# Mutations in a minibinder against a bacterial acyl carrier protein

Target, acyl carrier protein: MNVAEVYPKVREIIADVLVIDEEEISLNSSLIEDLGAESIDFLDLVFQLEKEFKIKIPRGQLEKNARGDLAEDEFEKGGILTTSGLQALKNYLSEVPADRFKENMKVNEIPVLFTVETFCKLVISAIAQQQATETVA

Starting binder: QFFSWLFRMAKENIDERLKKAKKMRKGFDKRVKAFEALVKAAKGSEDPAERREVKKRFEKKHRMYERKKRRVKILERLKEILEEEQ

Structure prediction before any mutation:
Amino acid sequence: MNVAEVYPKVREIIADVLVIDEEEISLNSSLIEDLGAESIDFLDLVFQLEKEFKIKIPRGQLEKNARGDLAEDEFEKGGILTTSGLQALKNYLSEVPADRFKENMKVNEIPVLFTVETFCKLVISAIAQQQATETVA
Amino acid sequence: QFFSWLFRMAKENIDERLKKAKKMRKGFDKRVKAFEALVKAAKGSEDPAERREVKKRFEKKHRMYERKKRRVKILERLKEILEEEQ
Repeated sequence: MNVAEVYPKVREIIADVLVIDEEEISLNSSLIEDLGAESIDFLDLVFQLEKEFKIKIPRGQLEKNARGDLAEDEFEKGGILTTSGLQALKNYLSEVPADRFKENMKVNEIPVLFTVETFCKLVISAIAQQQATETVA
Repeated sequence: QFFSWLFRMAKENIDERLKKAKKMRKGFDKRVKAFEALVKAAKGSEDPAERREVKKRFEKKHRMYERKKRRVKILERLKEILEEEQ
């Protein structure tokens, strides 16, 4: 499963969640800055993606993936990303242009970075994880 | 040990957010019902373009109402999760 395979359905779901036309959406669209999403819309989106793709997206999966092997206090302190945390985030969100990341970025600003491709990658990861579980079972 | 940036972003002022969302849902319920009456009146129109436009506007308003309803449900679920973590 790759981005091109999931993108059409992810785009359709985003259009429905945000009540916008699909033509407004491209793979590199920022949900907040380009499409007008609010913070709660991300939770709505995750829920609708789980329903459509019949998957479960653990409620810390984005954070866990971005942090990698960093301890929590190595990733952020007082709600502000450390230097190591910011680099780990850049590596995880490789689809986001580097100039969108700022020094001393706040953790609650991270969702501003999320693009349509970010959610495509999330869905692909969750599908792969669920298929591995079903195979072992 | 549940972590989520989306969860952190949404949990601030959860009671205020829920109160606002319920108020918005109630307001949209009234608007959709009022607009539904206008759609029924427009069905008698001889102009097909008028009928298409009114239907399109109603469908969009109904989708907005459904979005407001989902927002309330999501915030209620989030509040339950926060209470369980305590």

None of these binders was made or assayed; all structures and effects on binding are computed predictions.

## W5L/R67A/R70S

In the starting binder, the first baseline, W5 lay among target L62, E63, F75, V107, I110 and F114, while R67 and R70 formed salt bridges with target D41 and D44. Predicted affinity fell sharply with W5L/R67A/R70S. No reliable pose emerged, perhaps because a large hydrophobic contact and two charge pairs went at once.

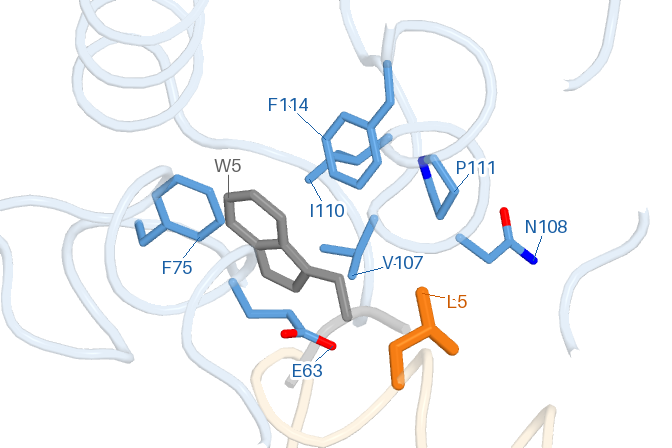
W5L near target F75, V107, I110 and F114, with the old side chain gray, the new one orange and target residues blue. These views use one predicted model apiece and draw its polar contacts as dashes; only those that persist from model to model count as bonds in the text.

## F3D/L6V

Binder F3 only grazed target R59 and G60, whereas L6 rested against target F42, L43 and P111. The predicted effect of F3D/L6V was neutral, and the baseline stayed. D3 remained peripheral and V6 kept F42 and L43, suggesting that the lost P111 contact was dispensable.

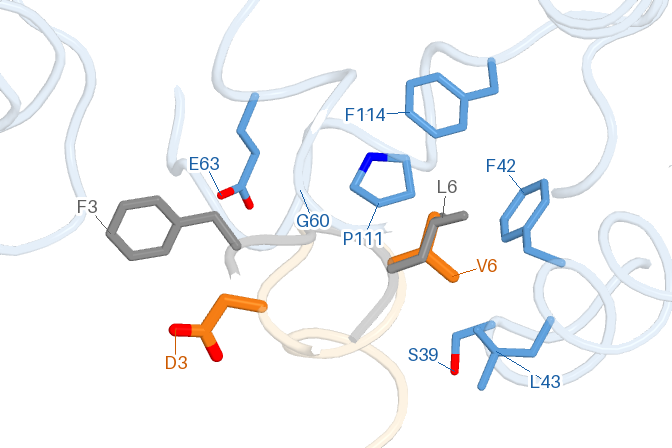
L6V and F3D with target F42, L43, G60, E63 and P111.

## R17L/R71P/L75F

Binder R17 brushed target S39, R71 paired with target E38 and D41, and both R71 and L75 touched target I40. By the model, R17L/R71P/L75F was far less likely to bind and had no dependable pose. Proline would remove both salt bridges and could distort the binder's third helix.

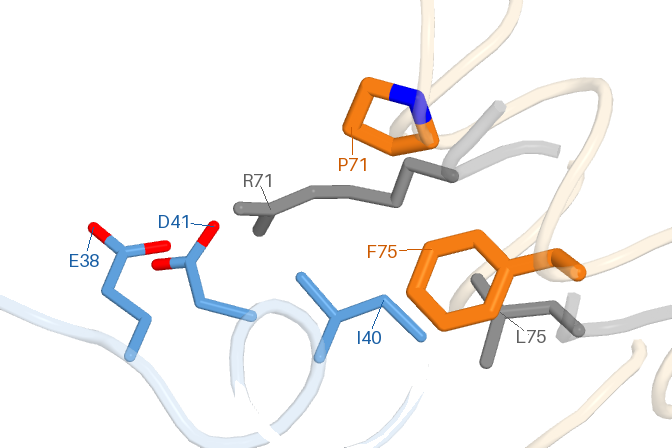
R71P and L75F beside target E38, I40 and D41.

## F3Y/R8M/R70H

Binder F3 and R8 hardly met the target, but R70 was paired with target D44. F3Y/R8M/R70H was predicted to bind much worse. The model could not place it with confidence; the likeliest cause was histidine, shorter than arginine and mostly uncharged.

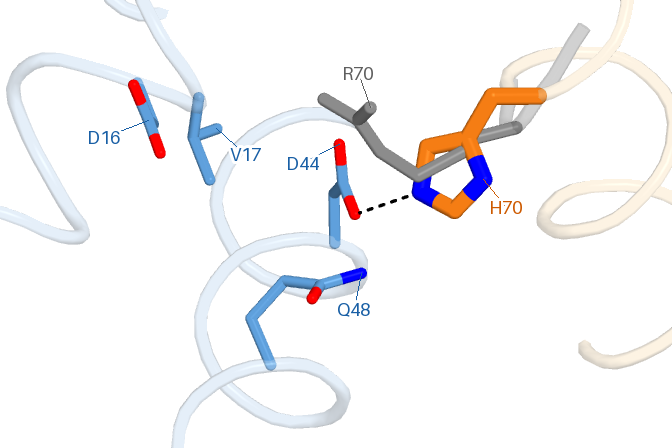
R70H near target D16, V17, D44 and Q48.

## F2E/F7E

Binder F2 leaned on target R59, and F7 had no consistent partner. F2E/F7E was predicted to stabilize the complex and became the baseline. E7 formed a salt bridge with R59, plausibly the main gain, since E2 sat near the like charge of target E72. Binder W5 also gained a backbone hydrogen bond to target E63, and M9 reached target I32 and F42.

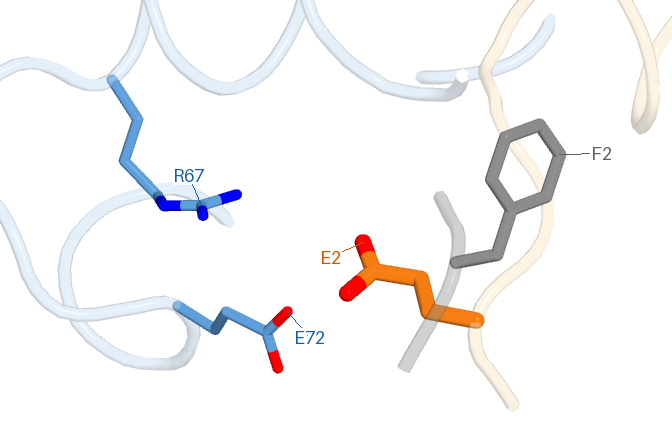
F2E near target R67 and E72, with the old binder superposed on the new pose.

## L6A/R71Y

Binder L6 now contacted target F42, L43, L62, P111 and F114, while R71 still bridged target E38 and D41. Predicted affinity held level with L6A/R71Y, which was not kept. A6 retained only F42; Y71 lay against target E38, I40 and D41 and hydrogen-bonded to D41. A gain from the ring may have offset the lost leucine contacts.

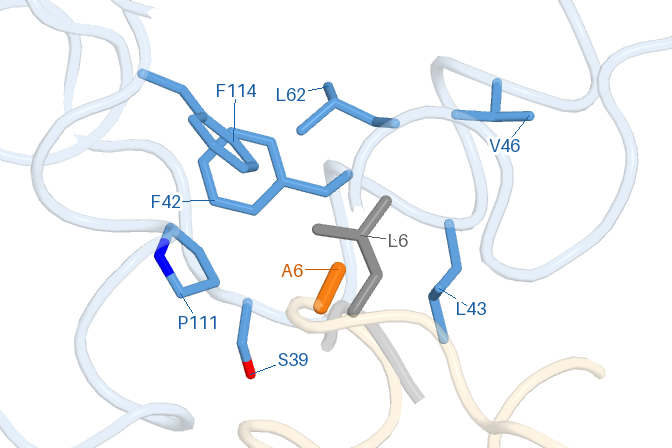
L6A among target F42, L43, L62, P111 and F114.

## L6R/R70Q

Binder L6 occupied that hydrophobic patch, and R70 engaged target D44 and the backbone of target V17. For L6R/R70Q the predicted effect was strongly negative, with no trustworthy pose. Either a charge among nonpolar side chains or the loss of the D44 salt bridge could account for it.

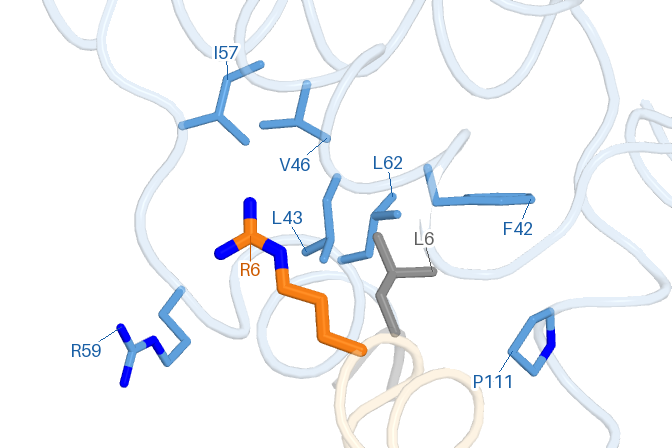
L6R near target F42, L43, L62 and P111.

## E2K/S4K/W5T

Binder E2 was close to target E72, S4 skimmed target G60 and E63, and W5 filled its pocket, which now included target A66 and L89. E2K/S4K/W5T was predicted to destabilize the complex severely. T5 touched only target N108 and P111, and the new lysines made little contact. Binder K11 also approached the like-charged target R59. Vacating the pocket was probably costly.

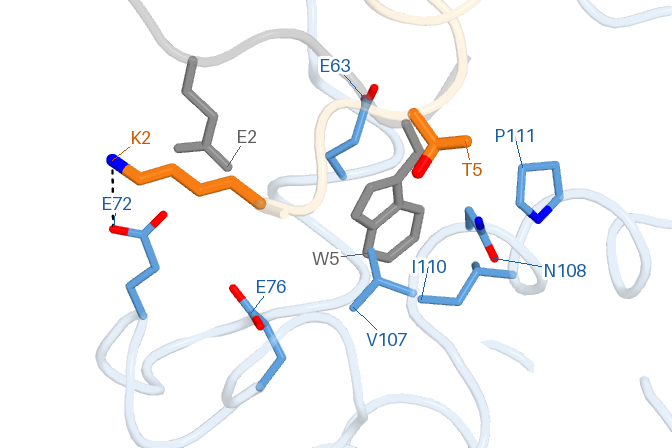
W5T and E2K with target E63, E72, E76, N108 and P111.

## W5T/R71N

Binder W5 held the pocket, and R71 the acidic pair of target E38 and D41. The model rated W5T/R71N less likely to bind. T5 reached only target N108 and N71 only target I40, so both side chains seemed too short to replace the original contacts.

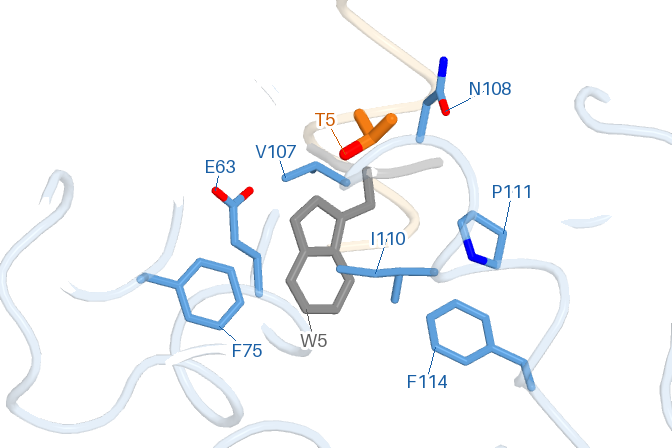
W5T near target F75, V107, N108 and I110.

## E2W/W5Y/R63M

Binder E2 neighbored target E72, W5 sat in the pocket, and R63 lay on target V19. Predicted affinity dropped steeply for E2W/W5Y/R63M, and no convincing pose was found. A tyrosine hydroxyl may suit the largely nonpolar pocket poorly, though either accompanying mutation could have been responsible.

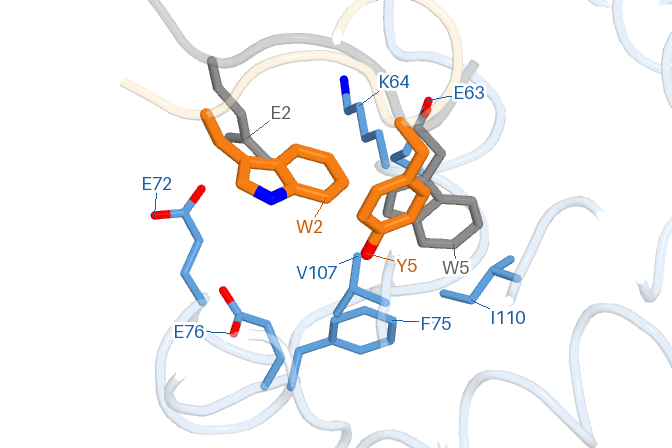
W5Y and E2W with target E63, E72, F75 and V107.

## Q1R/R70M

Binder Q1 scarcely reached target R59, while R70 bonded to target D44 and the V17 backbone. Q1R/R70M was predicted to bind far worse and lacked a reliable pose. Methionine offers length without charge, and every variant so far that replaced R70 had lost its pose, which pointed to that charge mattering.

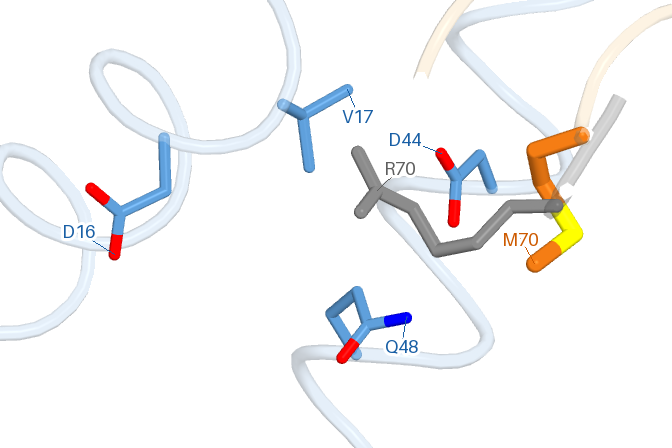
R70M near target D16, V17, D44 and Q48.

## W5F/R8Y

Binder W5 filled the pocket, and R8 formed a salt bridge with target E76. W5F/R8Y was predicted to bind about as well as the baseline, which was retained. F5 kept every pocket contact except target L89, and Y8 moved against target N108. A nonpolar ring apparently sufficed at position 5.

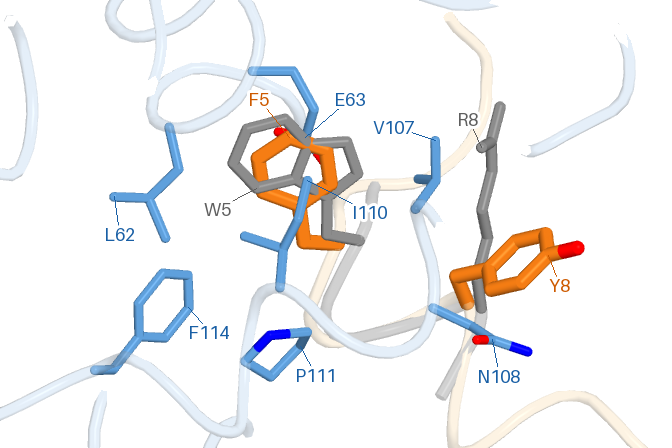
W5F and R8Y with target L62, E63, V107, N108 and F114.

## L75F/L78Y/I81V

Binder L75 touched target I40, while L78 and I81 had only glancing contact with target L43 and R59. The predicted effect of L75F/L78Y/I81V was heavily negative. There was no credible pose, and these sparse contacts do not explain why; the larger rings may have disturbed the binder's own packing.

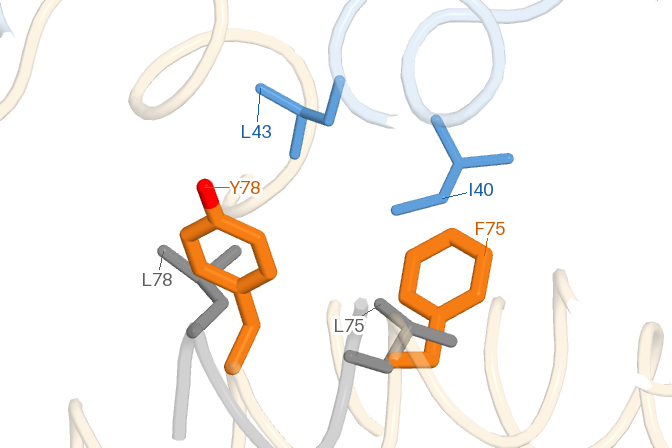
L75F and L78Y beside target I40 and L43.

## A10G/R71M/I74L

Binder A10 met target I40, R71 bridged target E38 and D41, and I74 rested on target L43 and D44. A10G/R71M/I74L was predicted to destabilize the complex. G10 lost I40, M71 lost D41 and both salt bridges, and L74 exchanged L43 for I40. Losing the polar link to D41 may have contributed, as may glycine's tendency to loosen a helix.

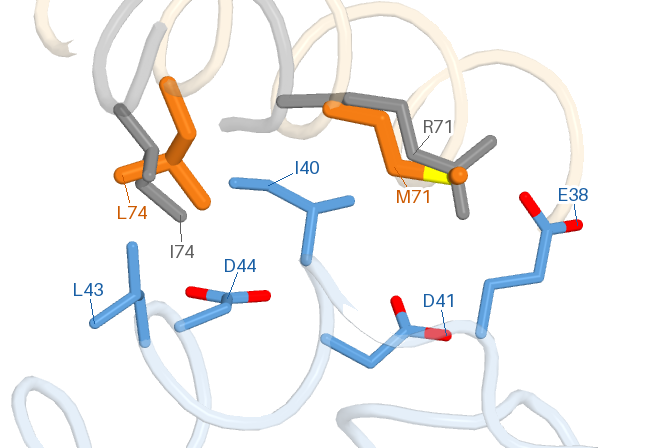
I74L and R71M with target E38, I40, D41, L43 and D44.

## E2S/R67E

Binder E2 lay near target E72, while R67 paired with target D41, touched V19 and hydrogen-bonded to the V17 backbone. With E2S/R67E, predicted affinity fell a long way. S2 just brushed target R59; E67 kept V19 but faced D41, probably turning an attraction into a repulsion.

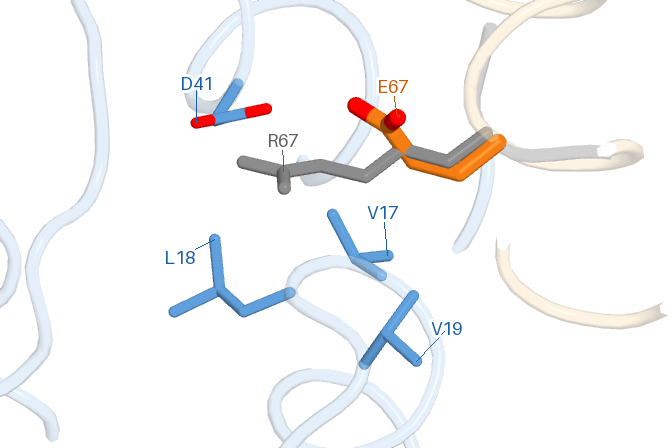
R67E near target V17, L18, V19 and D41.

## S4T/W5L/R63K

Binder S4 was peripheral, W5 occupied the pocket, and R63 lay on target V19. The model predicted S4T/W5L/R63K to bind worse. T4 gained target R59 and G60, and K63 paired with target D16, but L5 touched only target V107, I110 and P111. Leucine likely filled too little of the pocket.

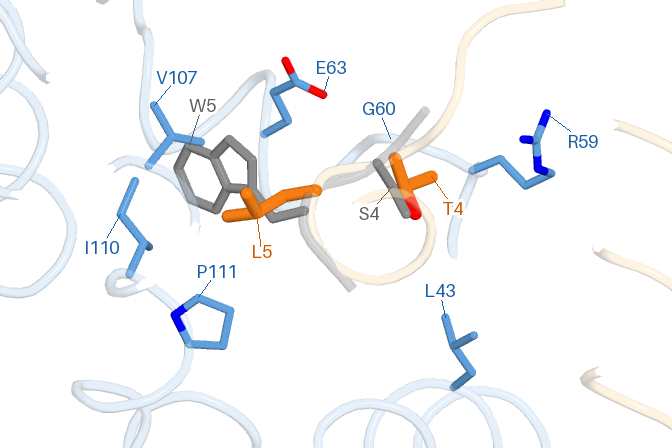
W5L and S4T with target R59, G60, V107, I110 and P111.

## F3L/E7R

Binder F3 grazed target R59 and E63, and E7 held its salt bridge to R59. By the model, F3L/E7R was much less likely to bind, and no firm pose appeared. Setting arginine opposite arginine was the probable cause.

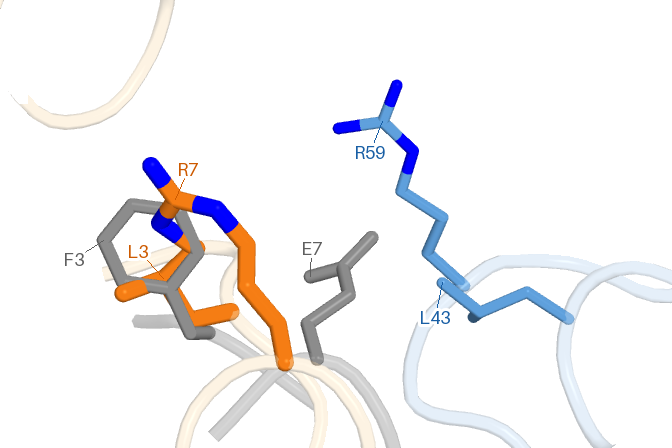
E7R and F3L near target L43 and R59.

## E2H/R63I

Binder E2 sat near target E72, and R63 against target V19. The predicted effect of E2H/R63I was sharply negative, again without a reliable pose. These contacts offer no clear explanation, although both mutations removed a charge.

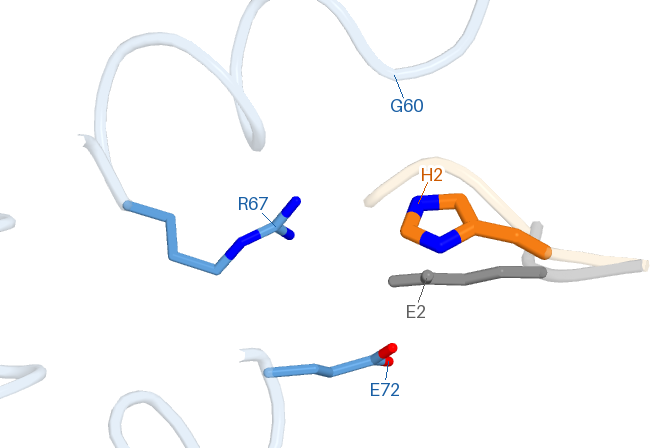
E2H near target G60, R67 and E72.

## R17K/R63K/R71W

Binder R17 hydrogen-bonded to target S39, R63 touched target V19, and R71 bridged target E38 and D41. R17K/R63K/R71W was predicted to bind far better and became the baseline. The lysines preserved the arginines' contacts, while W71 lay across target E38, I40 and D41 and hydrogen-bonded to D41. Binder E12 also gained a hydrogen bond to target N108. Like the earlier tyrosine, tryptophan combined a broad ring with a hydrogen-bond donor, making it the likely, though not isolated, source of the gain.

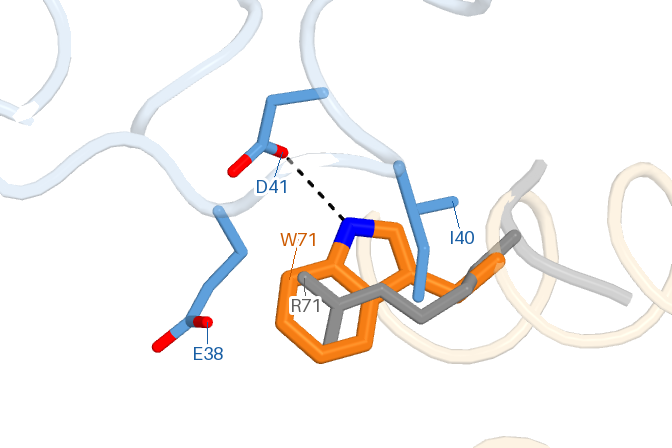
R71W beside target E38, I40 and D41.

## The final binder

The best design carried F2E/F7E/R17K/R63K/R71W. It had a confidently modelled interface and was predicted to bind far better than the start.

Final sequence: QEFSWLERMAKENIDEKLKKAKKMRKGFDKRVKAFEALVKAAKGSEDPAERREVKKRFEKKHKMYERKKRWVKILERLKEILEEEQ

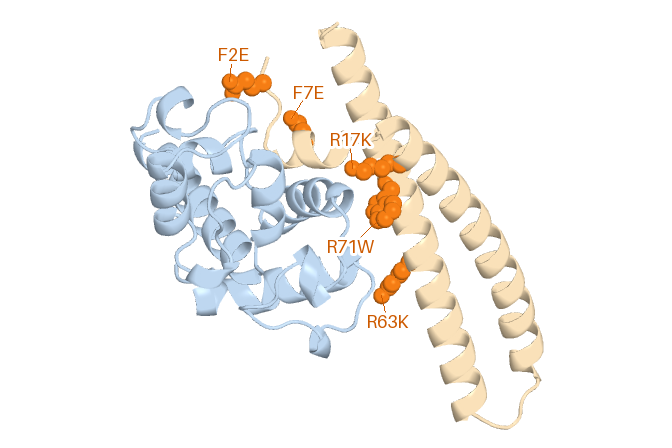
The final complex, with the target pale blue, the binder pale orange and the mutated side chains as orange spheres.

## What the target wants

Because mutations always came in groups, preferences at single positions are inferences. On the binder's first helix, the predictions favor tryptophan or phenylalanine at position 5, filling the pocket around target L62, F75, V107, I110 and F114; variants with leucine, threonine or tyrosine there all had lower predicted affinity. Position 6 suits a nonpolar side chain against target F42, even a small one, and position 7 an acid facing target R59.

On the third helix, they favor arginines at 67 and 70 for target D41 and D44, arginine or lysine at 63 over target V19, and at 71 a large, hydrogen-bonding aromatic, preferably tryptophan, across target E38, I40 and D41. The nonpolar I74 and L75 complete the binder's contact with target I40.

The predictions argue against reversing the charge at binder positions 7 or 67, replacing R70, putting arginine at 6, or introducing proline or bulkier rings around positions 71 to 78 other than the aromatic at 71 itself.